An arginine on one of the target's strands is the landmark of this site, with hydrophobic side chains on the surrounding strands and more arginines in nearby loops. The target is a PilZ domain-containing protein from Nitrospirota, and the binder is a 64-residue minibinder with three helices.

Target sequence: MRHLHCPTCGTPFVRVTAQEGTMERLLNRVNVFPFRCQLCTARFHAFWTGSPNGTQAVDRRQYKRLPTSLRAQLLADNAVRTNNRVTDISMAGCTLEGATALPRGTFLELRITPVSDEEEIKVDTAMICSLRPDSTGVRFLEFHANEKQRLSRLVLSLLVGQSVHPNPYS

Starting binder: MKITSKEELLDRLKKRLYEKYKGGKYKKLLKKQLKDLIKNWDKHLENADDYDPYPAFDIFQDVF

A model of the two together, with the target as the first chain:
């Protein structure tokens, strides 16, 4: 069976997403589903007959979170700077080990250290979205120039290095 | 200087959307999405815990 490819960047790492609105629900009737590219972040519609009959994909996330063990520095003008382990990452955000005293909606700068000897990947604006006793979820909102591409290379290396098979339902 | 207000972030988003989608075809849809985000920011943030990450903020991934 052929893999579905992102029409923007050509990668087979795409994931089916939840339908939004009446138009997309109507498109289901002709086997047209929404997908999210895991690398370039494009959202697109495509014909797909590899039905998930029985709705096996219960994960509501648009991005597959990739386990990792990276370091990140959290920078805020009015808050204590911290350094945290990144336990998973995607193009949309990451999970930081440890709780935070900062409330949801707090903006911060994030600097992620790749496993290579490359310079830190700079996220100009990230937002705290998830607060848990042992972890903090952050959403990436704005990247420093060219940093989105650098992040996509890191995410690609994780997908390949973990032998993730391209499957829009996994 | 690096840490921004919500207002400043939204202003940069508006500028980037105008530059990326300058053309009639996408302008109306993008205006609606942006207005919804501005009007309902706190509601969308409250819902973010349900689904990590939440689609209302996906507009940032679309342009940045």
């Amino acid at each position: 069976m052929r893999h579905l490819h992102c029409p923007t960047c050509g990668t087979p790492f795409v994931r089916v997403t939840a339908q939004e609105g009446t138009m997309e629900r109507l498109l289901n009737r002709v086997n047209v589903f929404p997908f999210r590219c895991q690398l370039c972040t494009a959202r697109f519609h495509a014909f797909w007959t590899g039905s998930p009959n029985g709705t096996q994909a219960v994960d509501r996330r648009q991005y597959k979170r990739l386990p990792t063990s990276l370091r990140a520095q959290l920078l805020a003008d009015n808050a204590v700077r911290t350094n945290n382990r990144v336990t998973d990452i995607s193009m949309a955000g990451c999970t930081l080990e440890g709780a935070t005293a900062l409330p949801r909606g707090t903006f911060l700068e994030l600097r992620i250290t790749p496993v290579s000897d490359e310079e830190e990947i700079k996220v100009d604006t990230a937002m705290i979205c998830s607060l848990r006793p042992d972890s903090t979820g952050v959403r990436f909102l704005e990247f420093h120039a060219n940093e989105k591409q650098r992040l996509s290379r890191l995410v690609l290396s994780l997908l390949v290095g973990q032998s993730v098979h391209p499957n829009p339902y996994s | 200087m690096k840490i921004t207000s919500k207002e400043e972030l939204l202003d940069r988003l508006k500028k980037r959307l105008y530059e990326k989608y300058k053309g009639g075809k996408y302008k109306k849809l993008l205006k609606k999405q942006l207005k919804d985000l501005i009007k309902n920011w706190d509601k969308h943030l409250e819902n973010a815990d349900d689904y990590d990450p939440y689609p209302a903020f996906d507009i940032f991934q679309d342009v940045f």

Every structure and outcome here came from prediction, and nothing was measured. Each round altered the incumbent, the best design up to that point, and was judged against it.

Round 1 combined W41->N with D58->Q, and the pair was predicted to be severely damaging. The binder's W41, on helix 2, had rested against target F107 and M127, while its D58, on helix 3, had formed salt bridges to target R36 and R139. The variant could not be placed reliably on the target. Losing either the large ring or the charge could have been responsible.

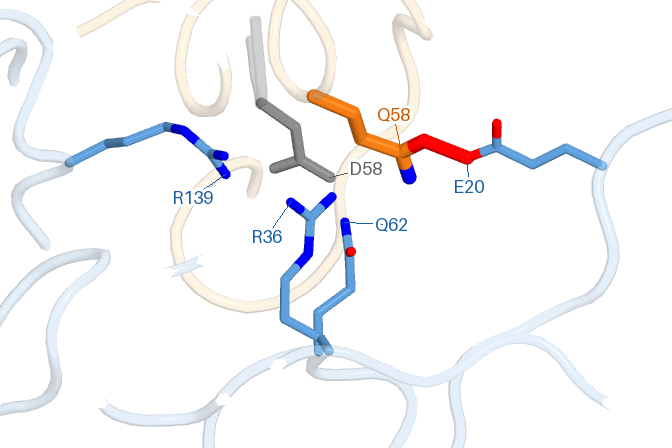
D58->Q beside target E20, R36, Q62 and R139, with the old side chain gray, the new one orange and target residues blue. Dashes in these pictures mark polar contacts in a single prediction; the discussion ignores those that don't recur across predictions.

In round 2, T4->L left predicted affinity about level. This loop threonine had only grazed target F107 and T125. Leucine settled against T125, but binder L9 lost contact with target E142, so the incumbent stayed.

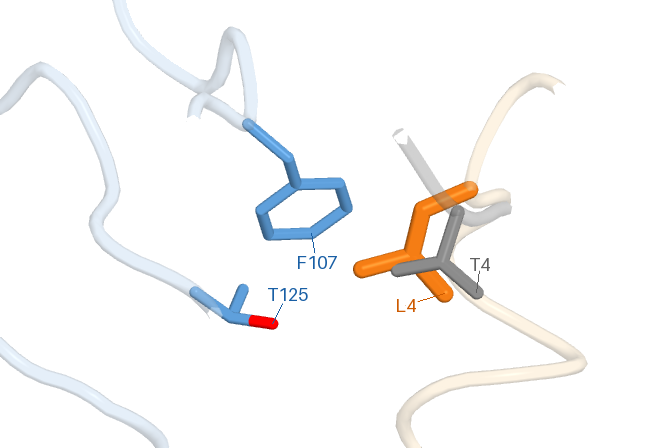
T4->L with target F107 and T125.

Round 3 tried W41->Y, and the modelled interface deteriorated. Tyrosine hardly reached target F107 and M127, which tryptophan had covered. New salt bridges from binder K2 and R16 to target E109 and E142 did not compensate, suggesting that this patch needs the breadth of the double ring.

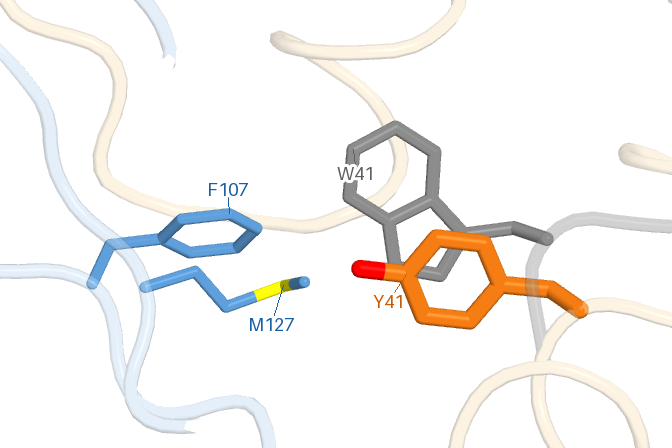
W41->Y with target F107 and M127.

D52->Y, in round 4, was predicted to be tolerated, without enough benefit to be kept. The loop aspartate had been at the fringe of target R61 and R65, and tyrosine only brushed target R60. With neither side chain firmly engaged, there was probably little to lose.

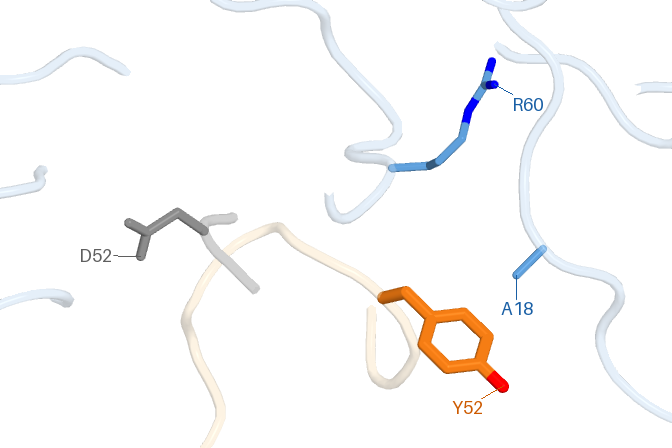
D52->Y near target A18 and R60, with the old binder laid onto the new pose.

Round 5 paired T4->S with F60->E, and predicted affinity was far lower. No dependable binding pose emerged. Binder T4 had been marginal, whereas F60 on helix 3 had leaned on target L141. A charge facing that hydrophobic residue is the likelier cause, although the two changes were not separated.

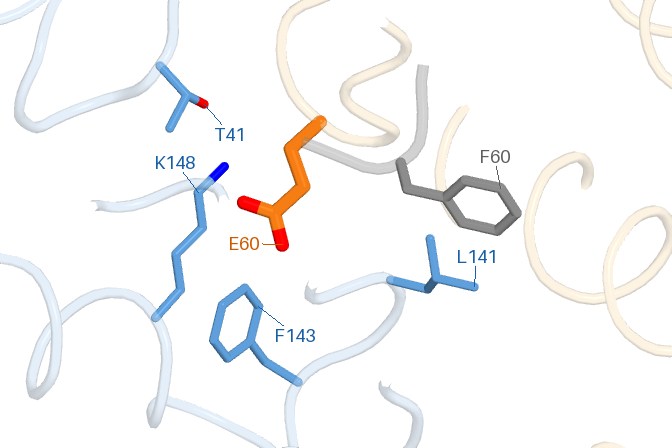
F60->E near target T41, L141, F143 and K148, with the variant laid onto the earlier design's pose.

With K6->I in round 6, the modelled interface was essentially as good as before, and the incumbent remained. Both side chains lay against target F107 from helix 1. Lysine was presumably using its hydrocarbon stem there, a job isoleucine can also do.

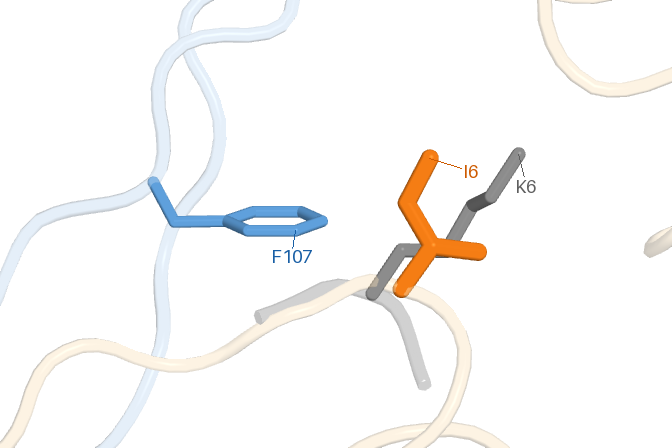
K6->I with target F107.

Round 7 made the change F60->L, which was predicted to be highly damaging. Leucine kept only a glancing contact with target L141, and at the other end of the binder K6 came away from target F107. Hydrophobicity alone was evidently insufficient, and the reach and flat face of phenylalanine seem to matter.

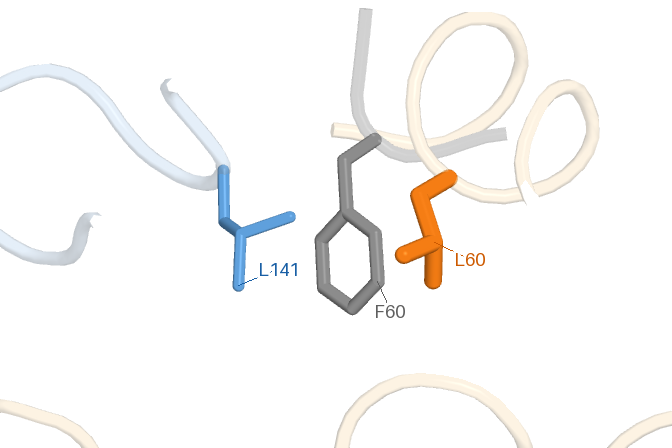
F60->L with target L141.

Round 8 brought Y54->N, and predicted affinity was higher. Tyrosine, in the loop before helix 3, had scarcely met target R139. The asparagine formed a hydrogen bond to it through the backbone, and binder F57 also closed against that arginine, though D58 stopped packing against target R36. Since the new bond came from the main chain, asparagine may have helped by allowing a better loop shape. This variant became the incumbent.

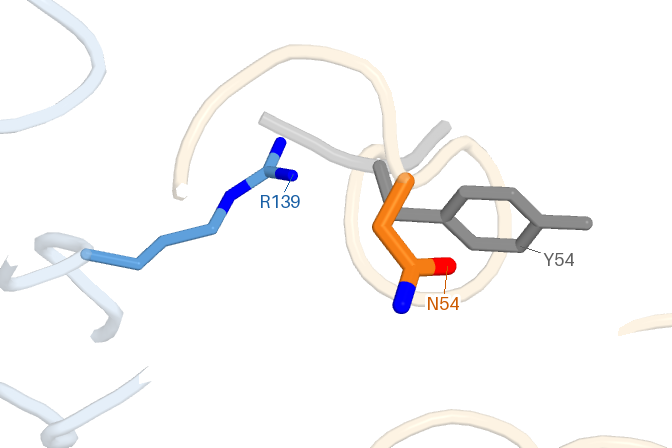
Y54->N with target R139.

Q61->L followed in round 9 and made little difference to predicted affinity, so it was not retained. On helix 3, glutamine had hydrogen-bonded to target R139 and the backbone of target F140. Leucine gave up those bonds, gained contact with target F143 and kept the main-chain bonds to target T41 and K148. Nonpolar packing apparently offset the lost polar contacts.

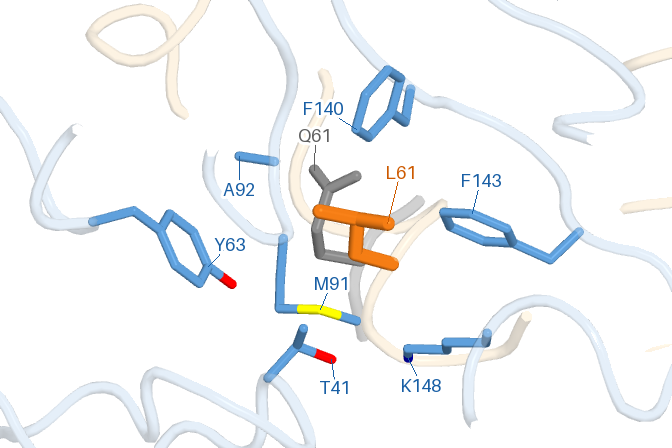
Q61->L among target T41, A92, F140, F143 and K148.

Round 10 tested D50->N, and the modelled interface deteriorated. In the incumbent, this loop aspartate formed salt bridges with target R61 and R65. Asparagine held no lasting contact, and neighboring binder Y51 lost its hold on target A92 and G93. The two side chains are nearly the same size, which points to the negative charge as the useful feature.

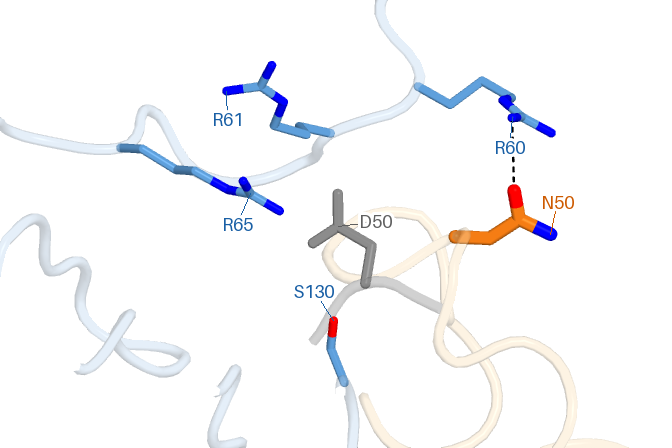
D50->N with target R60, R61, R65 and S130.

In round 11, L9->N gave much lower predicted affinity. From helix 1, leucine had spanned target F107, T125 and E142, while asparagine reached only F107. Binder K6 and R12 also lost packing contacts as L10 and L13 picked up others. A polar amide probably could not seat the helix as leucine had.

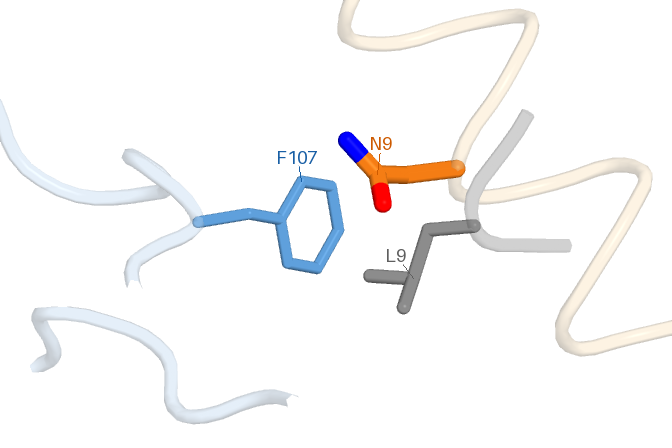
L9->N near target F107, with the old binder laid onto the new pose.

Round 12 joined L45->V to Y51->E, a combination predicted to be tolerated but not carried forward. On helix 2, leucine had touched target R104, G105 and M127, and valine kept only R104. The loop tyrosine had hydrogen-bonded to target R65 and D88 and nestled among target A92, G93, C94 and G137 through R139. Glutamate merely skirted target R60, R61 and R132. The contacts do not explain why so large a loss cost so little, though general attraction to the arginines might have helped.

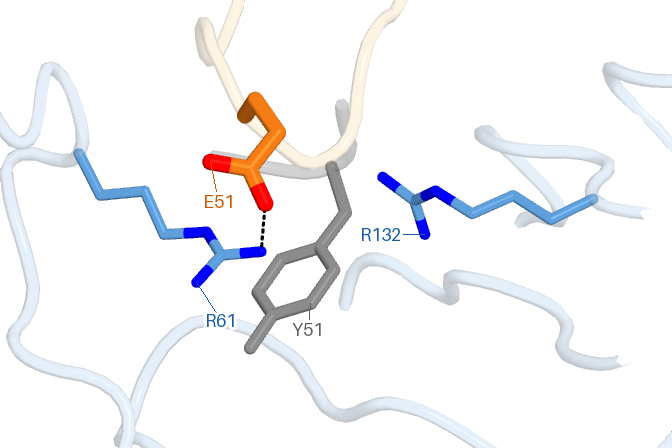
Y51->E near target R61 and R132, with the old binder laid onto the new pose.

S5->T, in round 13, was predicted to be neutral and was set aside. Either residue in this loop only skimmed target F107, so the extra methyl group seemingly had nothing to engage.

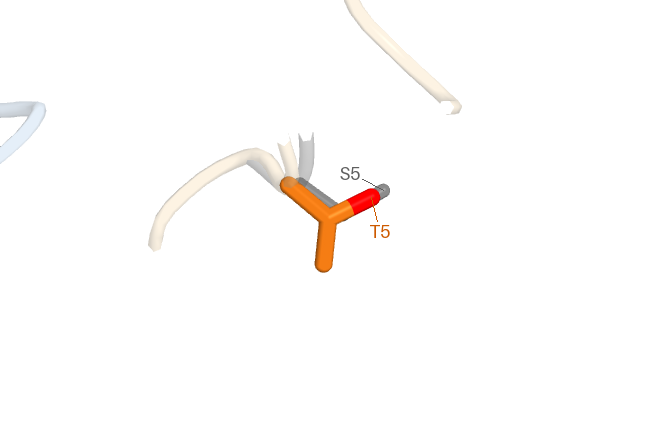
S5->T, with no target residue close enough to be drawn.

Round 14 introduced L9->Y, and the modelled interface deteriorated sharply. Tyrosine kept target F107 and both touched target L141 and hydrogen-bonded to its backbone, but it abandoned target T125 and E142. Farther away, binder E46 and Y51 lost hydrogen bonds to target R104 and G93. Taken with the asparagine result, this suggests a space suited to a medium-sized aliphatic side chain, where an added hydrogen bond cannot rescue a poor fit.

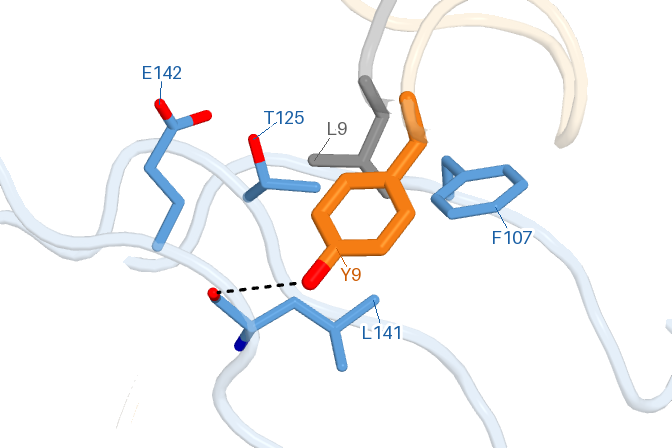
L9->Y with target F107, T125, L141 and E142.

For A48->S in round 15, predicted affinity was about unchanged, and alanine stayed. This loop position bonded to target R104 through its backbone, which serine did equally well.

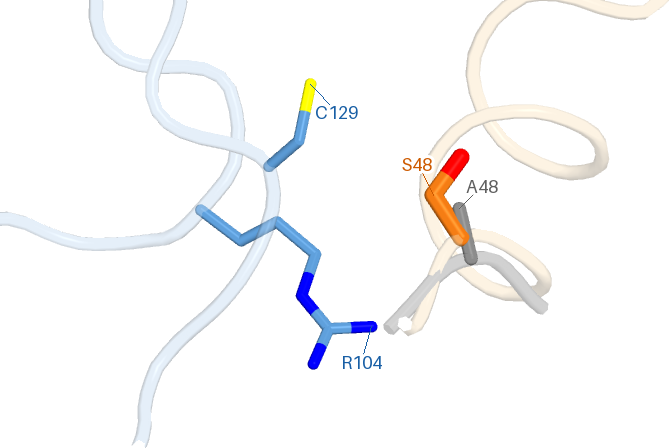
A48->S with target R104 and C129.

Round 16 combined L29->R with L45->V, and together they were predicted to be advantageous. Binder L29, on helix 2, had made no stable contact. Arginine formed a salt bridge with target E20 and lay against target R43 despite their shared charge, while binder Q33 gained a hydrogen bond to the same glutamate. Valine this time preserved leucine's contacts with target R104, G105 and M127. The new polar contacts are a plausible source of the gain, but neither change was tested alone. Both entered the incumbent.

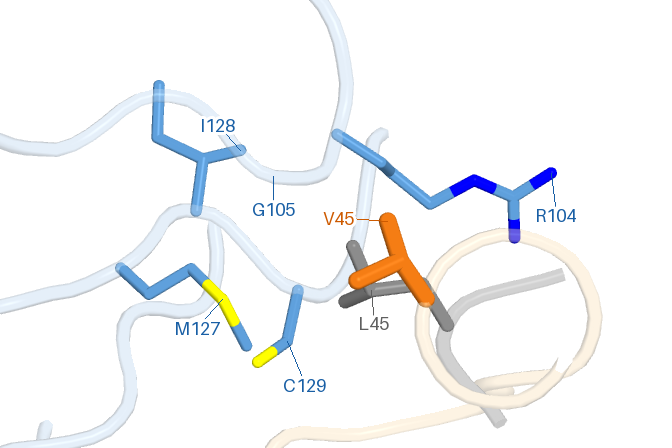
L45->V with target R104, G105, M127, I128 and C129.

Round 17 applied S5->T to this incumbent, and the modelled interface neither improved nor deteriorated appreciably. Contact with target F107 remained faint, and serine was retained.

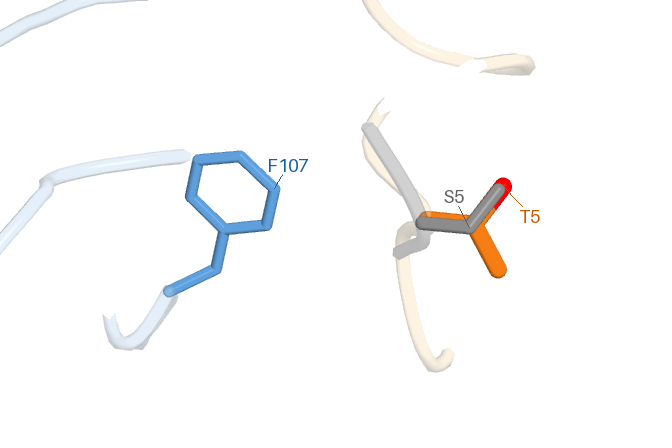
S5->T with target F107.

In round 18, Y26->E improved the modelled interface. Tyrosine on helix 2 had lacked a steady partner, and glutamate only just approached target R43. Elsewhere, binder M1 and I3 gained packing against target E109, and I3 against F107, while binder L9 slipped off target T125. An acid might ease the crowding of positive charge around binder R29, which no longer sat close to target R36, but the direct contact is too slight to explain the result. The change was kept.

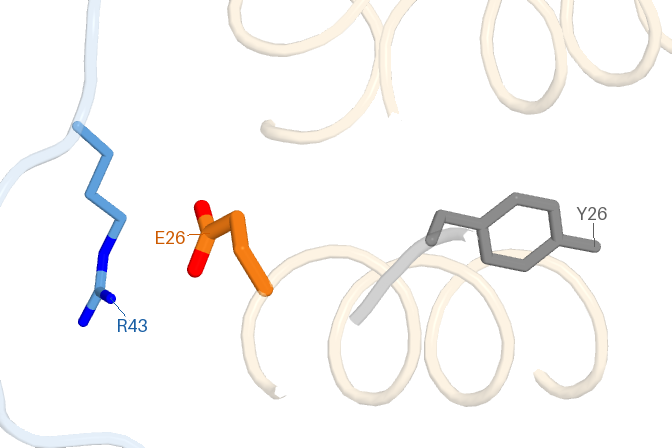
Y26->E near target R43, with the old binder laid onto the new pose.

Round 19 tried T4->I, which was predicted to be tolerated and did not displace the incumbent. Threonine by then sat against target F107 and T125, whereas isoleucine made only light contact with those two and target E142. As with leucine earlier, extra hydrophobic bulk here seemed to buy nothing.

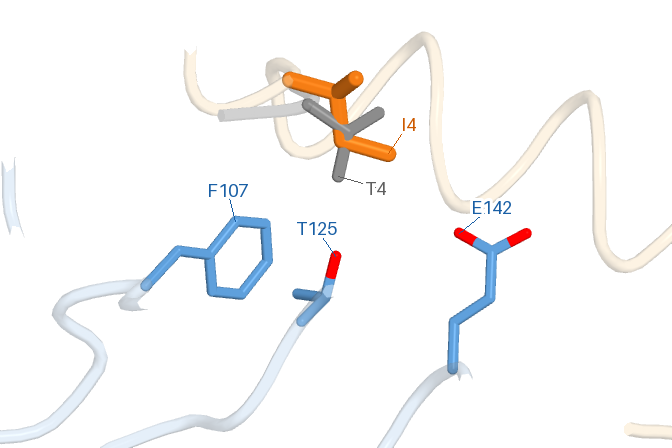
T4->I with target F107, T125 and E142.

The best design overall was the one from round 18, carrying Y26->E, L29->R, L45->V and Y54->N. Its predicted affinity was far higher than that of the starting binder, and its interface was modelled with confidence.

Final binder: MKITSKEELLDRLKKRLYEKYKGGKEKKRLKKQLKDLIKNWDKHVENADDYDPNPAFDIFQDVF

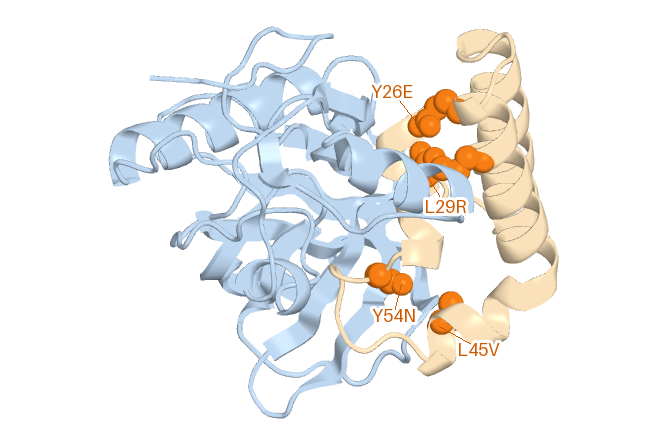
The whole final complex, with the target pale blue, the binder pale orange and the side chains that differ from the start as orange spheres.

For this target, the predictions favor well-fitted hydrophobic side chains over its F107, M127 and L141. On the binder, that means leucine at 9, tryptophan at 41 and phenylalanine at 60. Around the target's arginines, they favor an acid at binder position 50 for R61 and R65, and asparagine at 54, where the backbone can reach R139. Binder D58 and D62 supplied further salt bridges, though neither was tested alone. Near target E20 and R43, they favor glutamate at binder position 26 and arginine at 29, the latter assessed only alongside valine at 45.

Binder positions 4, 5, 6, 48, 52 and 61 each accepted a substitution with little predicted effect, as did the heavily engaged Y51 in a paired change, so a long list of contacts does not establish that a residue is essential. The changes the predictions argue against are shrinking the aromatics at 41 and 60, putting a polar or bulkier residue at 9, and removing the charge at 50.